# Exploring a minibinder for a plasmid stabilization protein

The target is a plasmid stabilization protein from Bacteria candidate phyla.

Target sequence: MQIRYHKNFEKHFRLLPEKLKQKTKFIIARFIQEPTHSSLRNHPLTGRLKGKRAISVTGNLRIIFEEYNNYVIVLMLDIGTHNQIY

Starting binder: MTKAEKAREELLKLIDFEKVEKTKFWVDLEIDDDDSLELDFFSDDNRLIKFWIPKKGEYLFWAFKGVTLEEEKKFKTFEEFKEKAVKFAKEIIQ

The two are predicted to dock like this:
Amino acid sequence: MQIRYHKNFEKHFRLLPEKLKQKTKFIIARFIQEPTHSSLRNHPLTGRLKGKRAISVTGNLRIIFEEYNNYVIVLMLDIGTHNQIY
Amino acid sequence: MTKAEKAREELLKLIDFEKVEKTKFWVDLEIDDDDSLELDFFSDDNRLIKFWIPKKGEYLFWAFKGVTLEEEKKFKTFEEFKEKAVKFAKEIIQ
Repeated sequence: MQIRYHKNFEKHFRLLPEKLKQKTKFIIARFIQEPTHSSLRNHPLTGRLKGKRAISVTGNLRIIFEEYNNYVIVLMLDIGTHNQIY
Repeated sequence: MTKAEKAREELLKLIDFEKVEKTKFWVDLEIDDDDSLELDFFSDDNRLIKFWIPKKGEYLFWAFKGVTLEEEKKFKTFEEFKEKAVKFAKEIIQ
């Protein structure tokens, strides 16, 4: 798996409290190991975000990403709450 | 009250979150937009313990050390789930 981080993801990640930065690092490590594990709640998005996917960091904090060729390439597009993203 | 909201109320009464946050663990107790409940304990030494109540179905538990899944359980009742969560919280407070 090759992961690229979009500028928006990097910007919003840096603004997170340290607690949530650490939790996000955990979730990304789990995602690298097994991107479809049920605990990640990995699911496709609809509407204006069609073609993108989300995984959960906390109840309302999500990572938005695109994957290509069965997770060979992943672009981490953004991180934010439901209201910030949807 | 939803299933998640009732569970949150009980967990708030039974777990001393102030004492948990004096340990190496951060703790999250949150309700998601889909009416699921998440109780997570995590630390900077790569531990993640996740308790999850979906809107429908069984109560779920995962314990991770780094990327390794060390334990997974499903509970049919909130009482079993609650007992596991309260026991874990008490153990880390000690």

Every structure and binding effect here is a computed prediction, not a measurement.

## 1. D28A/N46Y

Is D28A/N46Y predicted to be good or bad for binding?

Result: Very bad. In the starting design, our first incumbent, Asp28 on the first strand forms salt bridges with the target's helical Lys19 and Lys23, while Asn46 rests against target Phe26. The variant has no reliable docked structure. Losing the acid could be responsible, but so could the bulky tyrosine.

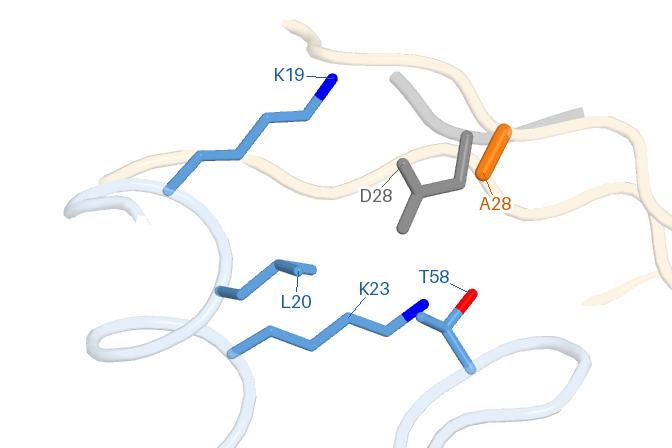
D28A near target Lys19 and Lys23, with the old side chain gray, the new one orange and target residues blue. Throughout, dashed lines are the polar contacts of just the one model drawn; the description keeps to bonds found in a majority of the models.

## 2. V67F

Should we expect V67F to hurt or help binding?

Result: It hurts badly. The binder's Val67 sits in a loop against the target's helical Ala29 and Gln33. With phenylalanine, no convincing complex emerges, suggesting too little room for an aromatic ring.

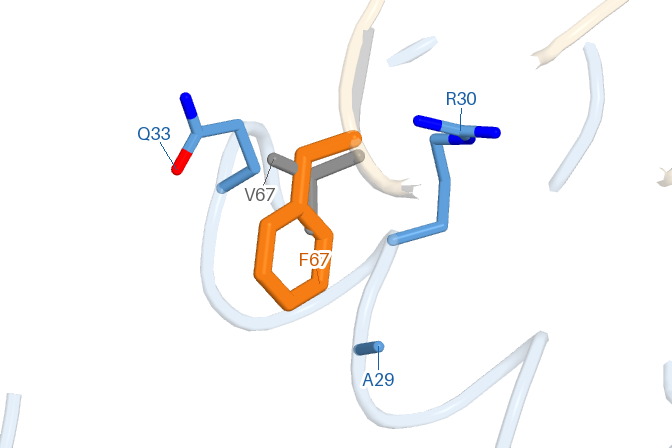
V67F beside target Ala29, Arg30 and Gln33.

## 3. D33S/F42M

Is it true that D33S/F42M barely changes predicted binding?

Result: False; it deteriorates. The binder's loop residue Asp33 pairs with target Arg62 and hydrogen-bonds to His82, while Phe42 on the second strand covers target Lys19, Lys23 and Phe26. The variant gives up both a charge and a ring, and its placement is too uncertain to tell which matters.

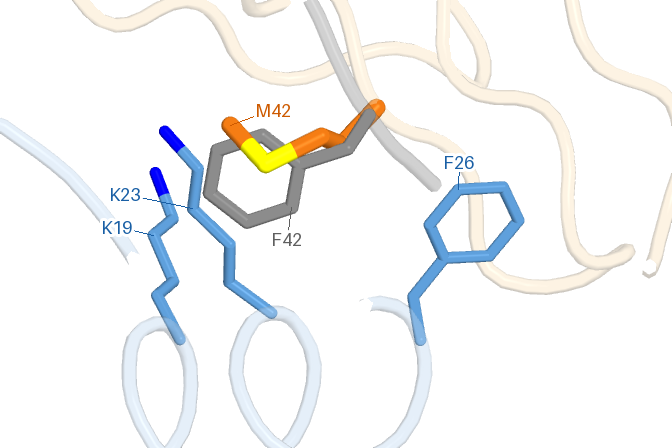
F42M near target Lys19, Lys23 and Phe26.

## 4. E21Q/G66F

What is the expected binding outcome of E21Q/G66F?

Result: Likely comparable to the incumbent, which stays. In the binder's loop, Gly66 only grazes target Arg30, whereas phenylalanine reaches target Phe26 and Ala29. However, helical residue 21 loses its faint contact with target Lys19, and the binder's Val27 and Asp28 also let go of that lysine. Gains and losses may cancel.

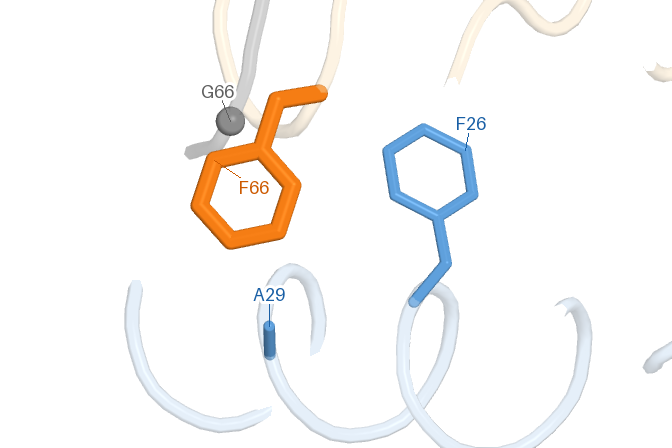
G66F beside target Phe26 and Ala29.

## 5. F42I/N46F

After F42I/N46F, is the binder predicted to hold on more or less tightly?

Result: More tightly, making this the new incumbent. The contacts offer little explanation. Ile42 retains only target Lys23 among the old ring's partners, and Phe46 merely brushes target Phe26, though the binder's Trp26 now leans on Lys23. Isoleucine's preference for strands may help, but neither substitution is isolated.

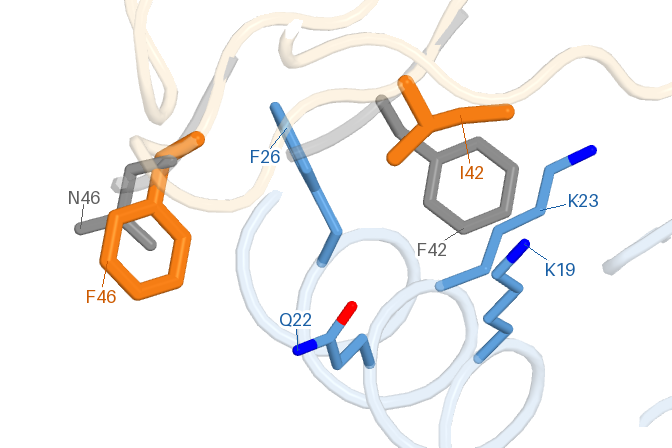
F42I/N46F near target Lys19, Lys23 and Phe26.

## 6. D32E

Is D32E good or bad for modelled binding?

Result: Bad. Either acid at this binder loop position forms salt bridges with target Arg41 and Arg62 and lies against Gly59, so the contacts do not explain the decline. The longer, more flexible glutamate may simply suit the loop less well.

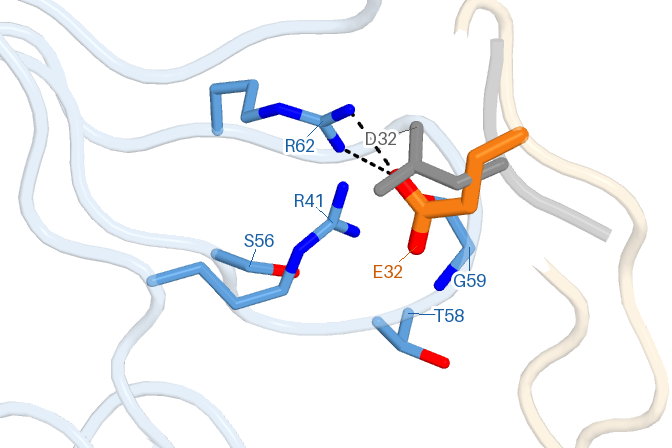
D32E among target Arg41, Gly59 and Arg62.

## 7. W26Y

Does W26Y hurt or help predicted binding?

Result: It hurts severely. Trp26, on the binder's first strand, lies against target Lys19 and Lys23. Tyrosine leaves no trustworthy bound arrangement. Tryptophan's broader ring system probably covers the lysines' hydrocarbon stems better.

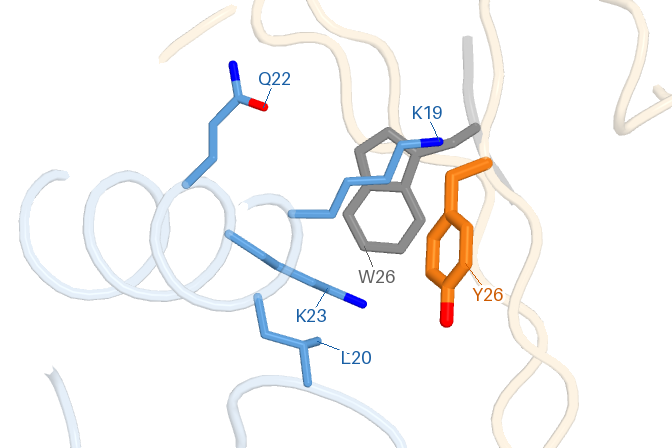
W26Y beside target Lys19, Gln22 and Lys23.

## 8. E30Q

True or false: does E30Q leave expected binding almost unchanged?

Result: False; it improves, and the variant becomes the incumbent. Both side chains on this binder strand rest against Gly59 in a target loop. Glutamate has no salt bridge here, so a neutral amide may be cheaper to shield from water. The contacts themselves show no benefit, and binder Lys50 now sits near the like-charged target Lys23.

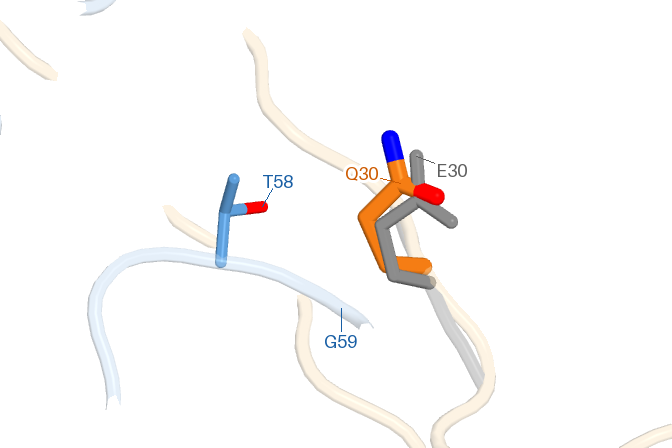
E30Q next to target Thr58 and Gly59.

## 9. W26E/E38I

How is W26E/E38I expected to bind relative to the incumbent?

Result: Likely far more weakly, with no dependable docking. The binder's Trp26 covers target Lys19 and Lys23 and hydrogen-bonds to Gln22. Its Glu38, on the second strand, pairs with target Lys23 and hydrogen-bonds to Thr58 and the Gly59 backbone. Glutamate lacks tryptophan's surface and isoleucine cannot make those polar bonds, so either could be costly.

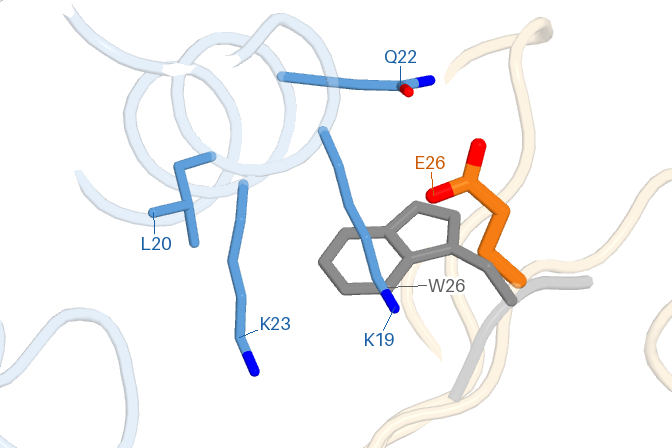
W26E beside target Lys19, Gln22 and Lys23.

## 10. D32F/S43R/F64Y

With D32F/S43R/F64Y, does modelled binding tighten or loosen?

Result: It loosens greatly. In the incumbent, Asp32 pairs with target Arg41, Ser43 makes a backbone hydrogen bond with target Gln22, and Phe64 on the fourth strand lies against target Arg30. The variant cannot be placed reliably. Each substitution adds bulk and arginine brings positive charge to a basic surface, but the culprit is unresolved.

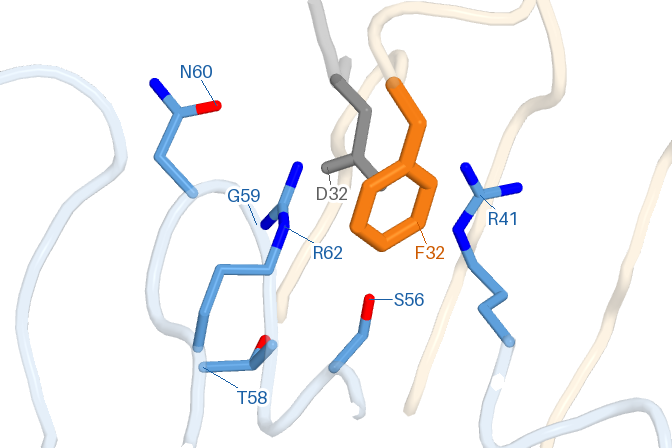
D32F near target Arg41, Gly59 and Arg62.

## 11. D44E/I49V/F64Y

Does the prediction make D44E/I49V/F64Y good or bad for binding?

Result: Very bad. The binder's loop residue Asp44 hydrogen-bonds to target Gln22, which glutamate hardly reaches. Position 49 makes no lasting target contact either way. Tyr64 adds hydrogen bonds to target Arg30 and His37, yet both variants carrying it fare poorly. That makes it a suspect, alongside the lost Gln22 bond.

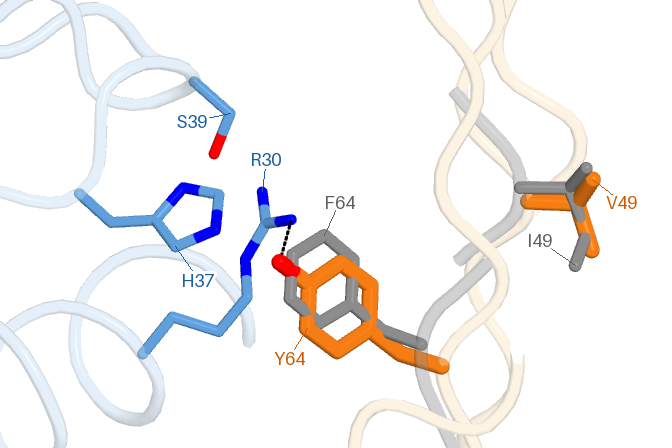
F64Y and I49V, with target Arg30, His37 and Ser39.

## 12. D32P

Is D32P expected to hurt or help binding?

Result: It helps, giving a new incumbent. Proline stays against target Gly59 but surrenders the salt bridge to Arg41, and binder Asp33 loses its hydrogen bond to target His82. A compact ring may hold the loop in a useful shape, which would also fit the poorer showing of variants with glutamate or phenylalanine here.

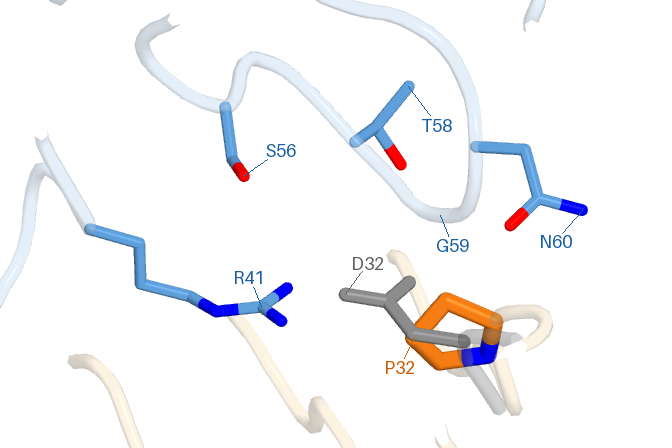
D32P near target Arg41, Gly59 and Asn60.

## 13. R47K/V67P

Is it true that R47K/V67P has little effect on computed binding?

Result: False; it improves, and both substitutions join the incumbent. Binder residue 47 only skims target Phe26 before and after. Pro67 keeps valine's contacts with target Ala29 and Gln33 and gains a backbone hydrogen bond with Arg30. Proline plausibly fits where phenylalanine is too large, though lysine may contribute too.

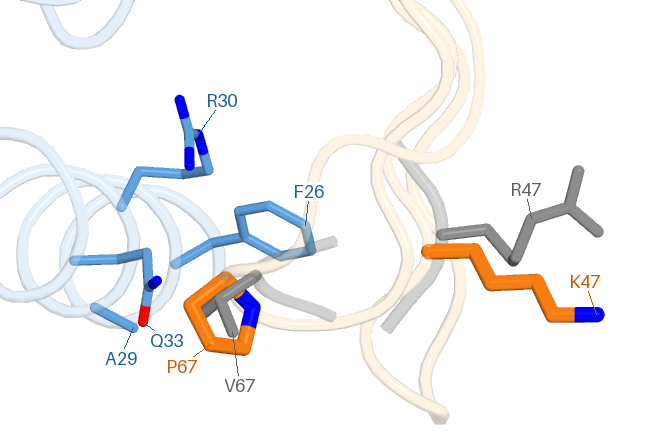
V67P and R47K near target Phe26, Ala29, Arg30 and Gln33.

## 14. E38L/L48E

What binding outcome is expected for E38L/L48E?

Result: Likely much worse than the incumbent. There, Glu38 pairs with target Arg41 and hydrogen-bonds to the Gly59 backbone; leucine can do neither. On the binder's third strand, Glu48 trades leucine's contact with target Phe26 for salt bridges to Lys23 and Arg30. These apparently fail to compensate, especially as binder Trp26 also loses hold of target Gln22 and Lys23.

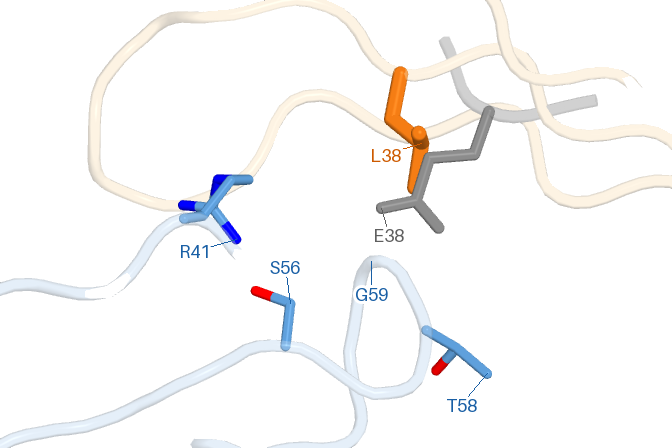
E38L near target Arg41, Thr58 and Gly59.

## 15. E38D/W52Y

After E38D/W52Y, is the predicted grip stronger or weaker?

Result: Apparently neither, so the incumbent stays. The shorter Asp38 loses the bond to the target's Gly59 backbone but keeps the Arg41 salt bridge. Tyr52, on the third strand, rests against that arginine as tryptophan does. Compared with the isoleucine and leucine variants, this suggests that charge matters more than length at position 38.

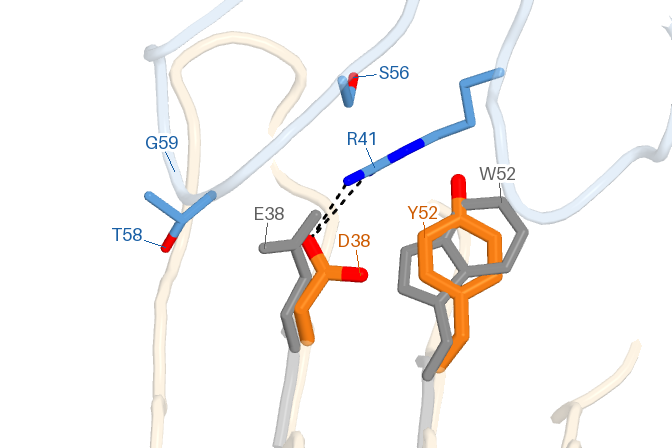
E38D/W52Y near target Arg41 and Gly59.

## 16. F46N/I49V/G66V

Is F46N/I49V/G66V good or bad for expected binding?

Result: Good, and all three substitutions are kept. The restored Asn46 still touches target Phe26, and Val49 stays off the interface. Val66 settles against Phe26, which glycine only grazes. The binder's Ile42 also reaches that ring as its Leu48 withdraws. Better nonpolar coverage is a plausible cause, although no substitution is isolated.

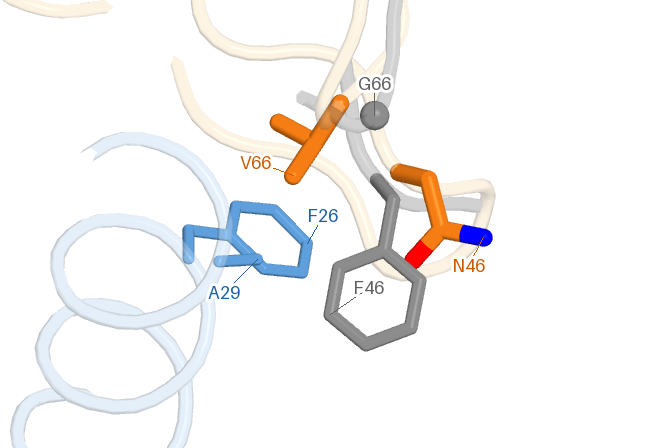
F46N/G66V beside target Phe26 and Ala29.

## What this target wants

The best design carries E30Q/D32P/F42I/R47K/I49V/G66V/V67P. It has a confidently modelled interface and is predicted to bind far better than the start.

Final binder: MTKAEKAREELLKLIDFEKVEKTKFWVDLQIPDDDSLELDFISDDNKLVKFWIPKKGEYLFWAFKVPTLEEEKKFKTFEEFKEKAVKFAKEIIQ

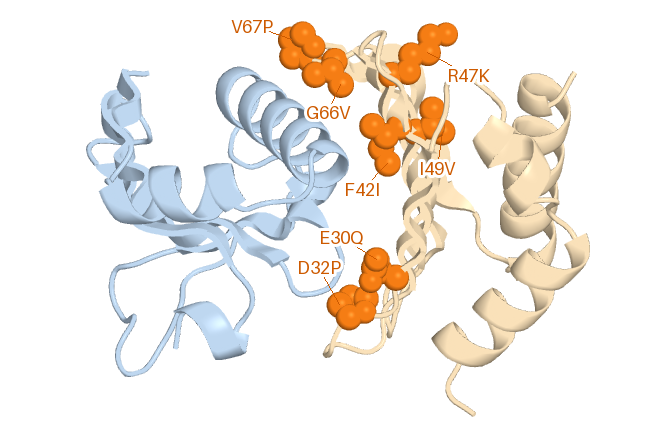
The final complex, with the target pale blue, the binder pale orange and side chains differing from the start as orange spheres.

The predictions favor a broad aromatic surrounded by acids at the target's basic helix. The binder's Trp26 covers target Lys19 and Lys23, while its Glu21 pairs with Lys19 and its Asp28, Glu38 and Asp40 pair with Lys23. Binder Asp44 hydrogen-bonds to target Gln22.

Further along that helix, they favor compact nonpolar side chains: binder Ile42 and Val66 against target Phe26, and Pro67 against Ala29 and Gln33. Nearby, binder Phe64 meets target Arg30.

At the target's Gly59 loop, the neutral Gln30 and rigid Pro32 are preferred to acids. Target Arg41 is served by binder Asp34 and Trp52.

The clearest substitutions to avoid are tyrosine at 26, phenylalanine at 67 and glutamate at 32. Removing the acid at 28 or 38, or adding a hydroxyl at 64, also looks risky, though that evidence comes only from combined substitutions. Extra salt bridges or hydrogen bonds do not by themselves ensure better predicted binding.